Antibody design against a Clostridia nucleotidyl transferase domain

The binder, an antibody Fv, covers a surface of acidic strand residues, exposed loop backbone and a leucine-bearing helix. The target is a polymerase nucleotidyl transferase domain-containing protein from Clostridia. All structures and outcomes here are model predictions, with no experiment behind them.

Target: MNVNEVIEKAAALCRKYSAKEIILFGSRAKGTETERSDIDIAVSGVQDFGQLEEEIDALPTLYTVDLVNIDTCGNQLLKEDIEKYGRKI

Starting design: VH: QVQLQQSGPRLVRPSQTLSLTCAISGDSVSKRLVAWSWIRQSPSRGLEWLGRTFFLSTPGNEYAVSVKSRITVNPDTSRNQFTLQLNSVTPEDTALYYCARFRVVSPKNSEHYWGQGTLVTVSS VL: QSALTQPASVSGSPGQSITISCTGTSSDIGRFDEVTWYQQHPDKAPKVLLYYNSIRLSGVSSRFSGSKSGNTASLTISGLQAEDQADYHCSSDASSSTYVFGGGTKLTVL

Predicted starting complex, target first:
């Protein structure tokens, strides 16, 4: 799978778990990524985040997909970065 | 693989500045969403997080309240390393010092890497 | 003084289950899922067991499990084995505190 296919499948999984918002952040949202950069996704409103994380981890890809739950994240600097530079997908 | 190699003195006199360096291979000190941290451990205090440097929306630093007035953590992109400077040390600063790589997001795929540790003694 | 409170020591016999607590504030633990649990054997750096309160790092035995109730996170080790004898630490990366560790718990397997 190319990177866009991975992002789309990850977003589809987030929607399966009732995500209200799905936000691409990190280098790929800023346009500073390399080919091998991680795929960083933040979600809100998700039911059963642990199961969603497990399904994301099972995607058949060499890309690392990092998933953040905005509702339970305690890192204010990370939340501010997502708010400022994140891109809804 | 990411590896962290520590260097610096093992004996520092009271009132001097403790300086330690953590050299990084397999990753970049400027990698986004990663925190490059200093932690120390002693029998009396256990593990104690001291501070971190990171590259989020802007480069930044955070320091533990207990050492905030005395600590600086600096990245060095040209040498791919980060440093700890702790001013005005006392014997209470005697500890085993670690540098570590923490992701700001999930530590998936064993993303927590620790240096080998440096035992620093503060004594006259 | 550690920001997160752990018991100084816990003991158990092989085959038993034990639980190690980690208590903080609503800002450190209760409001967020930011607790990481570490195992540390003598003369080694800590290694991660669980993150986000309860998610096992790949390769960690299912005998290790985590939970949270109110402002207290818990690590449970079932089926104790001799190699489980180690120090155990909790930490939190919550926005109202920067990064904090608990005081550590020495587990003795008798």
């Amino acid at each position: 799978m190319n990177v866009n296919e991975v992002i789309e499948k990850a977003a589809a999984l987030c929607r399966k778990y009732s995500a209200k918002e799905i936000i691409l952040f990190g280098s790929r949202a800023k346009g500073t990524e390399t080919e091998r950069s991680d795929i960083d996704i933040a979600v809100s409103g998700v039911q059963d985040f642990g199961q969603l994380e497990e399904e994301i981890d099972a995607l058949p890809t060499l890309y690392t997909v990092d998933l953040v739950n905005i509702d339970t994240c305690g890192n204010q600097l990370l939340k501010e970065d997502i708010e400022k530079y994140g891109r809804k997908i | 693989q990411v590896q962290l190699q520590q260097s610096g003195p093992r004996l520092v006199r009271p009132s001097q500045t403790l300086s330690l360096t953590c050299a990084i291979s397999g990753d970049s000190v400027s990698k986004r969403l990663v925190a490059w941290s200093w932690i120390r451990q002693s029998p009396s205090r256990g593990l104690e997080w001291l501070g971190r440097t990171f590259f989020l929306s802007t480069p930044g630093n955070e320091y533990a309240v207990s050492v905030k007035s005395r600590i600086t953590v600096n990245p060095d992109t040209s040498r791919n390393q980060f440093t700890l400077q702790l001013n005005s040390v006392t014997p209470e600063d005697t500890a085993l010092y670690y540098c570590a790589r923490f992701r700001v997001v999930s530590p998936k795929n064993s993303e927590h890497y620790w240096g080998q540790g440096t035992l620093v003694t503060v004594s006259s | 003084q550690s920001a997160l409170t752990q018991p100084a020591s816990v003991s158990g016999s092989p085959g038993q289950s034990i639980t190690i607590s980690c208590t903080g504030t609503s800002s450190d633990i209760g409001r967020f899922d930011e607790v990481t649990w570490y195992q540390q054997h003598p003369d080694k750096a800590p290694k991660v067991l669980l993150y986000y309160n309860s998610i096992r790092l790949s390769g960690v035995s299912s005998r290790f499990s985590g939970s949270k109730s109110g402002n207290t996170a818990s690590l449970t080790i079932s089926g104790l084995q001799a190699e489980d004898q180690a120090d155990y630490h909790c930490s939190s990366d919550a926005s109202s505190s920067t990064y904090v560790f608990g005081g550590g718990t020495k587990l003795t397997v008798l």

Numbering is sequential along each chain. H: and L: mark the binder's heavy and light chains, and target residues have no prefix. Each candidate is built on and compared with the current lead, initially the starting design.

H:T58->S/H:S106->K/L:F32->Y/L:E34->D ranks about the same and is not kept. Tyrosine lies against T72, C73 and G74 as phenylalanine does, and the shorter aspartate gives up packing but retains the hydrogen bond to the G74 backbone. Neither new heavy-chain residue makes a steady contact.

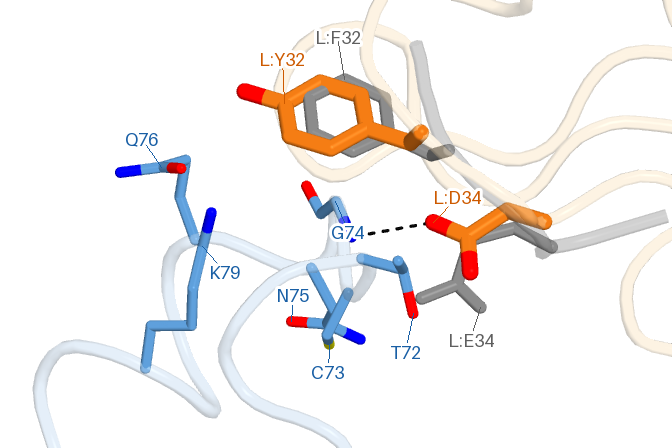
L:F32->Y/L:E34->D beside T72, C73 and G74, with old side chains gray, new ones orange and target residues blue. Dashes in these pictures mark polar contacts in a single prediction; the description keeps to bonds found in a majority of the models.

H:V104->I/L:F32->M ranks lower. In the lead, the valine rests on L78 and the phenylalanine covers T72 to G74. The candidate cannot be placed reliably, so its contacts offer no explanation.

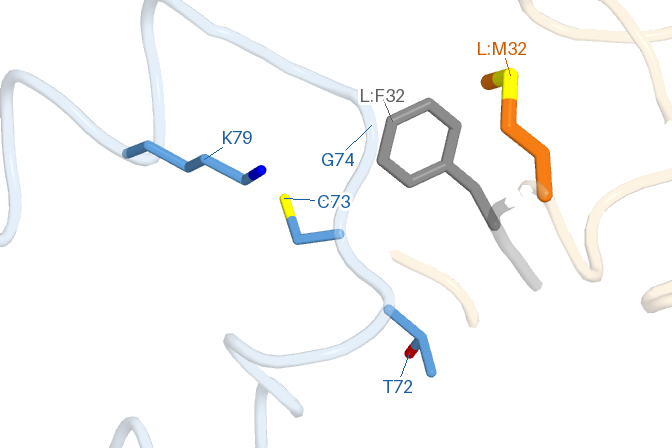
L:F32->M near T72, C73 and G74.

With H:K108->E/L:S95->G, predicted affinity falls sharply. The original lysine hydrogen-bonds to the V65 backbone, while the serine pairs its backbone with G74 and touches Q76. No dependable pose emerges, but glutamate cannot donate lysine's bond and may be repelled by nearby acids.

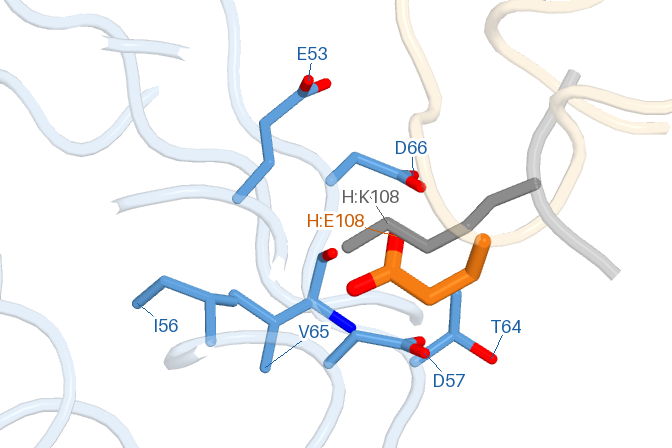
H:K108->E among D57, V65 and D66.

H:F54->I/H:V104->L ranks higher and becomes the current lead. Packing on L77 and L78 gives way to glancing contacts, isoleucine with L77 and leucine with N75. Elsewhere, H:K31 gains a salt bridge to D38, H:R32 meets G26 and H:L33 meets D66, while H:V105 leaves F25 and L78 and H:K108 loses its V65 bond. The benefit may come from this wider resettling, and neither swap can be credited alone.

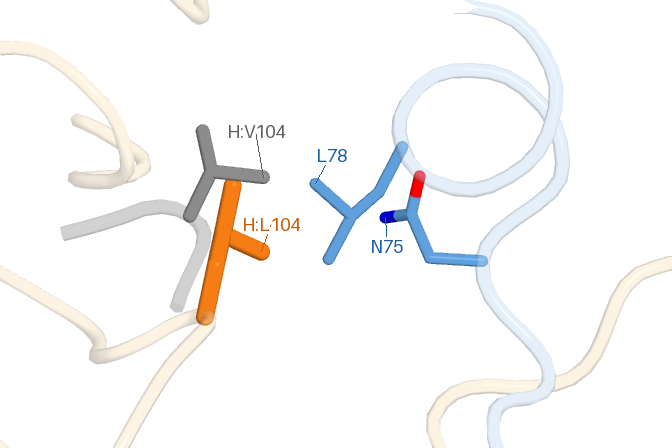
H:V104->L beside N75 and L78.

H:P59->W/L:L57->P is computed to be favorable, and both swaps carry forward. Neither position steadily touches the target before or after. H:S57 trades its backbone hydrogen bond to D81 for a bond to K30, but the contacts do not clearly explain the gain.

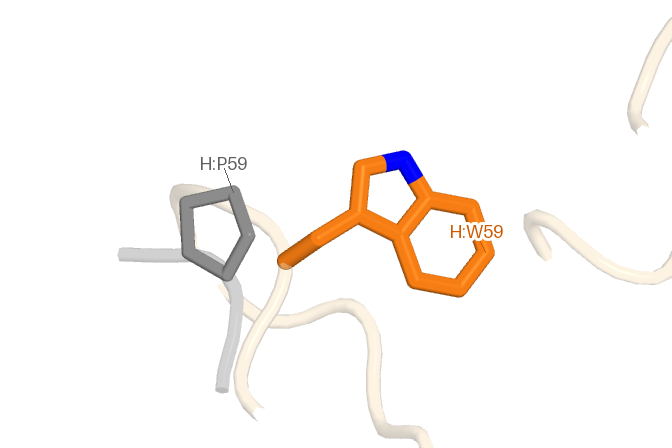
H:P59->W, with no target residue close enough to draw.

H:S106->K/L:R31->G leaves predicted affinity about level, so the lead stands. Serine's hydrogen bond to E53 is replaced by lysine packing there and forming a salt bridge with D57, and glycine drops a faint contact with D71. Packing lost on F25, G74 and F49 may offset the new charge pair.

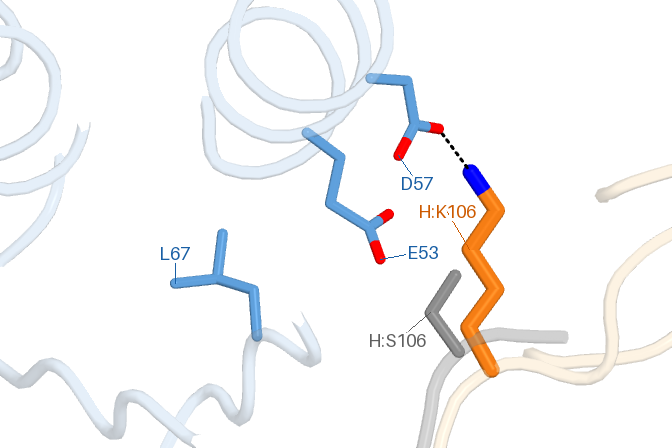
H:S106->K near E53, D57 and L67.

Predicted affinity rises with H:F102->I/H:S106->K/L:S95->G/L:S97->G, which becomes the current lead. Lysine again replaces the E53 hydrogen bond with packing, and H:102 stays out of steady contact. The glycines, like the serines, only graze the target. H:S57 now bonds through its backbone to both K30 and D81. Since the lysine also appears in candidates with unchanged rank, its companions probably matter, perhaps by altering loop shape.

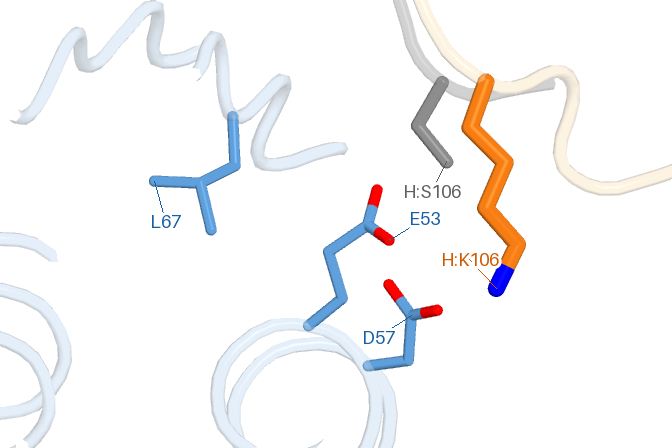
H:S106->K with E53, D57 and L67 around it.

H:S57->V/L:D33->S ranks far lower. Valine still lies against K30 and Y85 but loses serine's backbone bonds to K30 and D81, along with its hydroxyl bond to D81. The light-chain swap loosens contact with T72. The lost polar fit is a plausible cause, though the swaps are not separated.

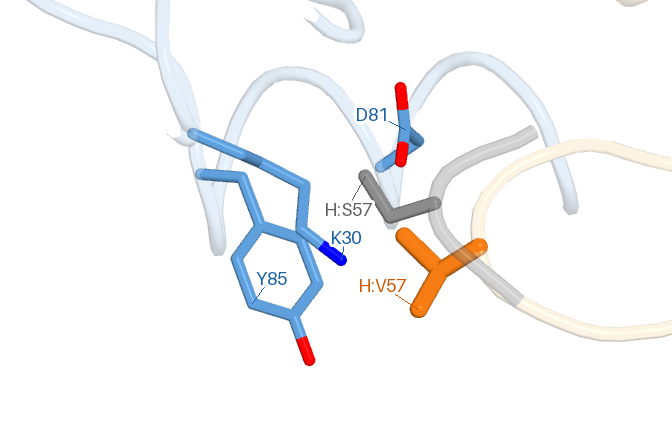
H:S57->V beside K30, D81 and Y85.

H:L56->V/L:D93->F/L:G95->A/L:G97->H is expected to reduce affinity greatly. In the lead, H:L56 nestles against L77, L78 and D81, L:D93 lies on G74 and N75, and the glycines skim G74 and Q76. The candidate's placement is uncertain, so reduced reach toward the helix and crowding at the loop are only possibilities.

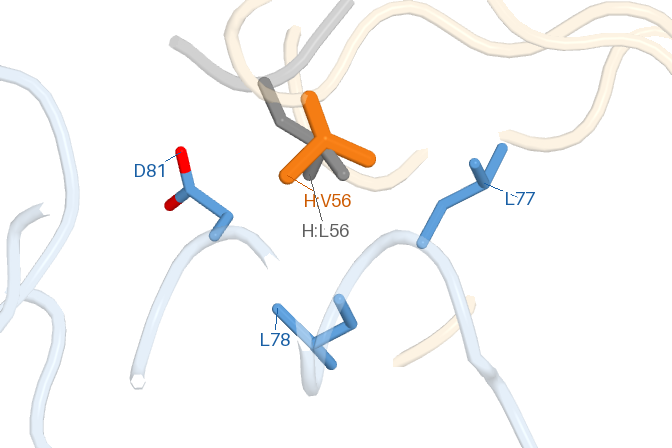
H:L56->V near L77, L78 and D81.

Predicted affinity is much lower for H:R32->K/H:K106->D/L:D93->S/L:G97->Q. Arginine's salt bridges to D40 and D81 disappear, and lysine merely rests on S27, suggesting that positive charge alone cannot replace the forked guanidinium group. H:D106 leaves E53 and puts a negative charge near D66. L:S93 only brushes G74, and L:Q97 has no steady partner.

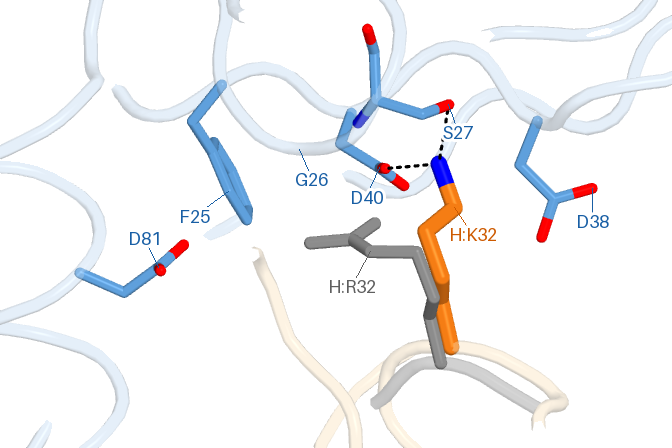
H:R32->K among S27, D40 and D81.

H:L104->T/L:I29->V is computed to be strongly unfavorable. The lead's leucine sits against N75, while L:I29 has no steady target contact. Shorter, beta-branched threonine may fit poorly, but there is no trustworthy pose to confirm this.

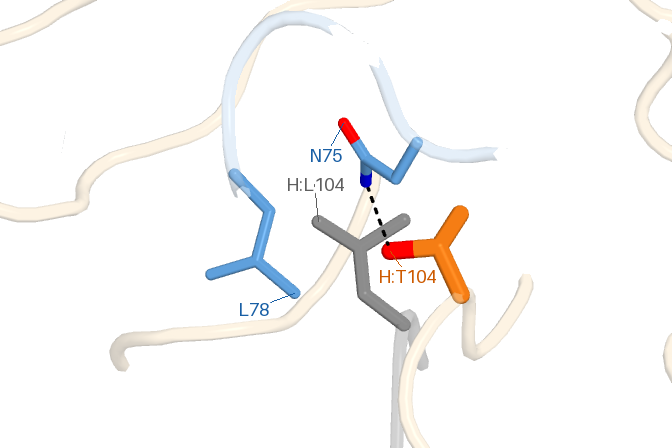
H:L104->T beside N75 and L78.

H:I54->V/H:G60->L/H:L104->Y/L:F32->Y ranks far lower. Valine loses faint contacts with N75 and L77, but H:L60 settles onto L77, H:Y104 reaches L78 as well as N75, and L:Y32 preserves the loop contacts. L:D93 slips off G74. The added packing does not rescue the candidate, and the contacts leave the size of the drop unexplained.

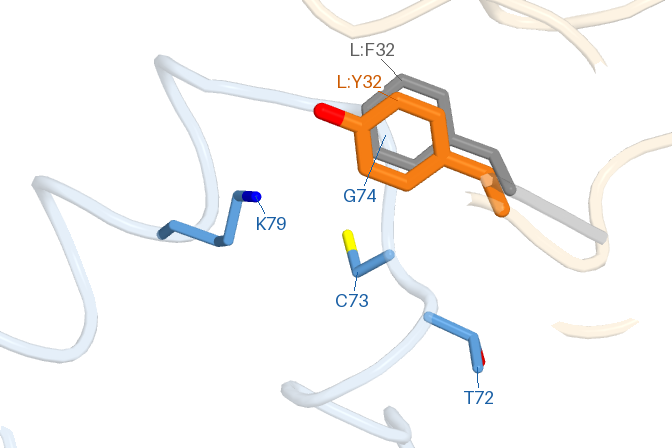
L:F32->Y near T72, C73 and G74.

For L:E34->S/L:D93->Y, predicted affinity falls steeply. The lead's glutamate touches C73 and hydrogen-bonds to the G74 backbone, with the aspartate alongside on G74 and N75. Serine may be too short and tyrosine too bulky, although the model finds no convincing arrangement to inspect.

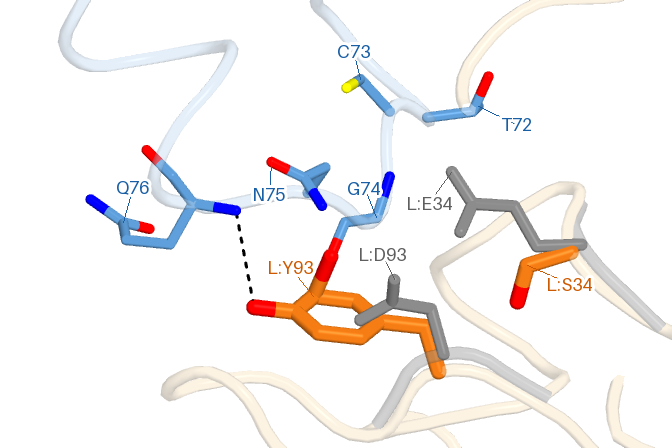
L:E34->S/L:D93->Y beside C73, G74 and N75.

H:R32->Y/H:R52->T is expected to reduce affinity. Tyrosine lies against F25, G26 and D40 and hydrogen-bonds to D81, but cannot form arginine's salt bridges. H:K31 also loses its bridge to D38, and threonine drops a marginal contact with N75. This acidic patch appears to prefer a charged partner.

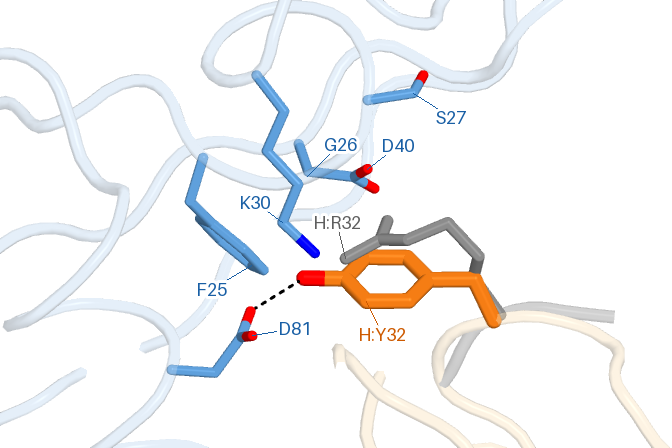
H:R32->Y among F25, G26, D40 and D81.

H:R52->N/H:L56->K ranks much lower. The lead's arginine only grazes N75, whereas its leucine contacts L77, L78 and D81. No reliable pose results, though burying a charge against the target's leucines would plausibly be costly.

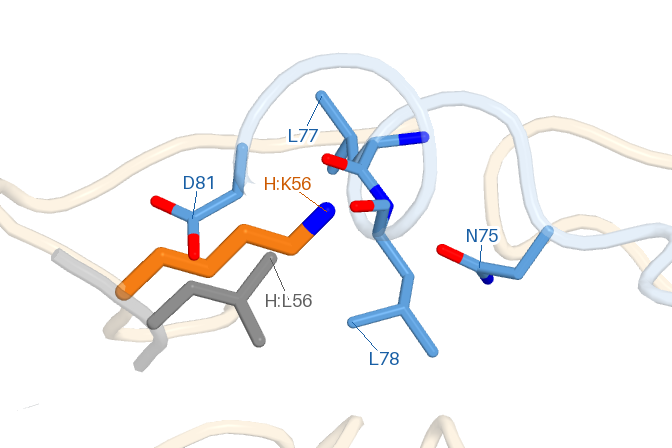
H:L56->K laid onto the earlier design's pose, near L77, L78 and D81.

Predicted affinity is lower with L:E34->D/L:G95->D. L:D34 keeps the G74 hydrogen bond but loses C73, and L:D95 lacks glycine's light touch on G74. L:D93 also leaves G74, while new contacts form with E53 and F49. Because L:E34->D earlier appears in a candidate with unchanged rank, suspicion leans toward L:G95->D, although the lead has changed since.

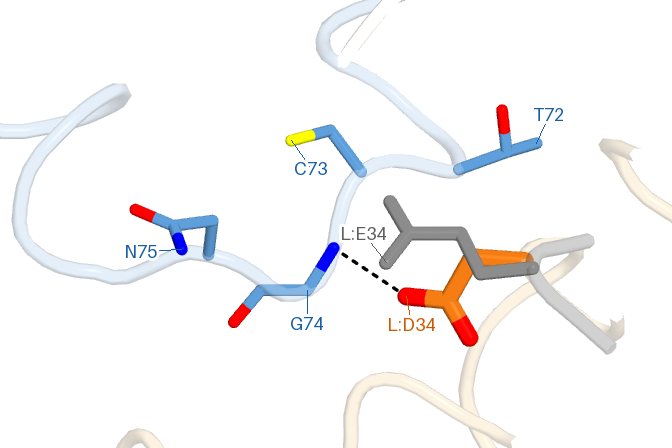
L:E34->D beside C73 and G74.

H:S57->A/H:R103->K/L:F32->Y/L:D33->E is computed to be unfavorable. Lysine retains the D66 salt bridge, tyrosine retains the loop packing, and glutamate adds a backbone bond with T72. Alanine preserves serine's contacts except the side-chain bond to D81, making the missing hydroxyl a reasonable but unproven cause.

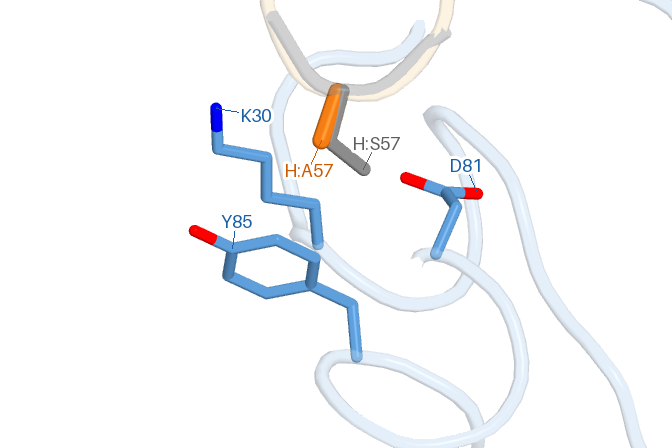
H:S57->A near K30, D81 and Y85.

H:S57->L/H:N61->L/L:F32->R/L:D33->Y ranks lower. H:L57 touches K30 and Y85 without serine's hydrogen bonds, and H:61 still only skims L77. L:R32 largely abandons the loop that phenylalanine covers, while L:Y33 shifts from T72 to C73 and G74 and bonds to K79, perhaps compensating in part.

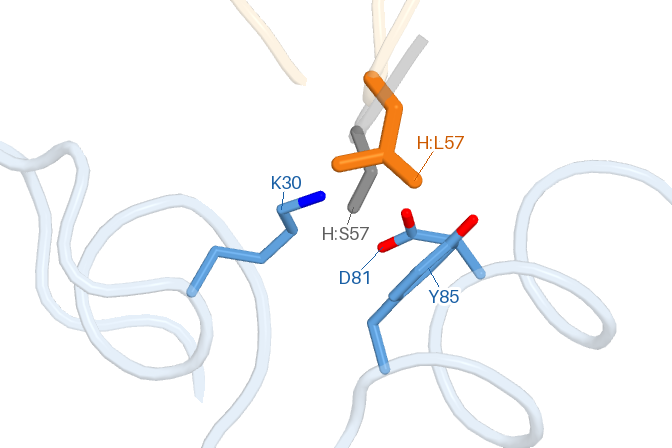
H:S57->L beside K30, D81 and Y85.

The best design overall carries H:F54->I/H:P59->W/H:F102->I/H:V104->L/H:S106->K/L:L57->P/L:S95->G/L:S97->G. It ranks far higher than the start, and its interface is predicted with moderate confidence.

Final design: VH: QVQLQQSGPRLVRPSQTLSLTCAISGDSVSKRLVAWSWIRQSPSRGLEWLGRTIFLSTWGNEYAVSVKSRITVNPDTSRNQFTLQLNSVTPEDTALYYCARIRLVKPKNSEHYWGQGTLVTVSS VL: QSALTQPASVSGSPGQSITISCTGTSSDIGRFDEVTWYQQHPDKAPKVLLYYNSIRPSGVSSRFSGSKSGNTASLTISGLQAEDQADYHCSSDAGSGTYVFGGGTKLTVL

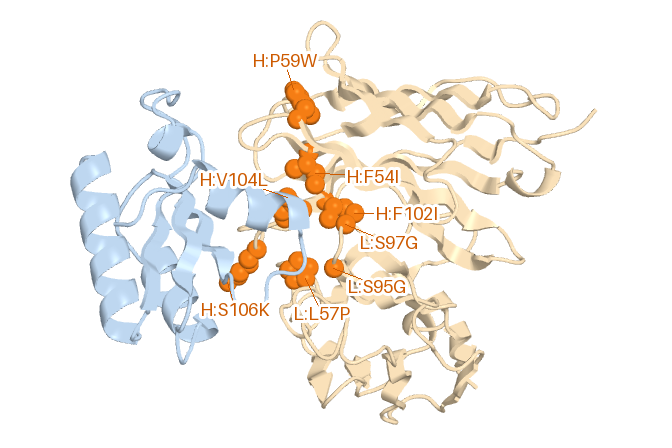
The final complex, with the target pale blue, the binder pale orange and changed side chains as orange spheres.

The predictions favor positive side chains facing the target's acids: H:K31 at D38, H:R32 at D40 and D81, H:R103 at D66, and H:K108 at D57. Along the helix, they favor leucine at H:56 against L77 and L78, and a small hydrogen-bonding serine at H:57. The T72 to N75 loop is best served by an aromatic ring at L:32, acids at L:34 and L:93, and leucine at H:104, with glycines nearby at L:95 and L:97.

They disfavor acids at H:106 or H:108, replacing H:R32, H:L56 or H:S57, and large rings at L:93 or H:104. Every candidate combines swaps, so each single-position preference remains an inference.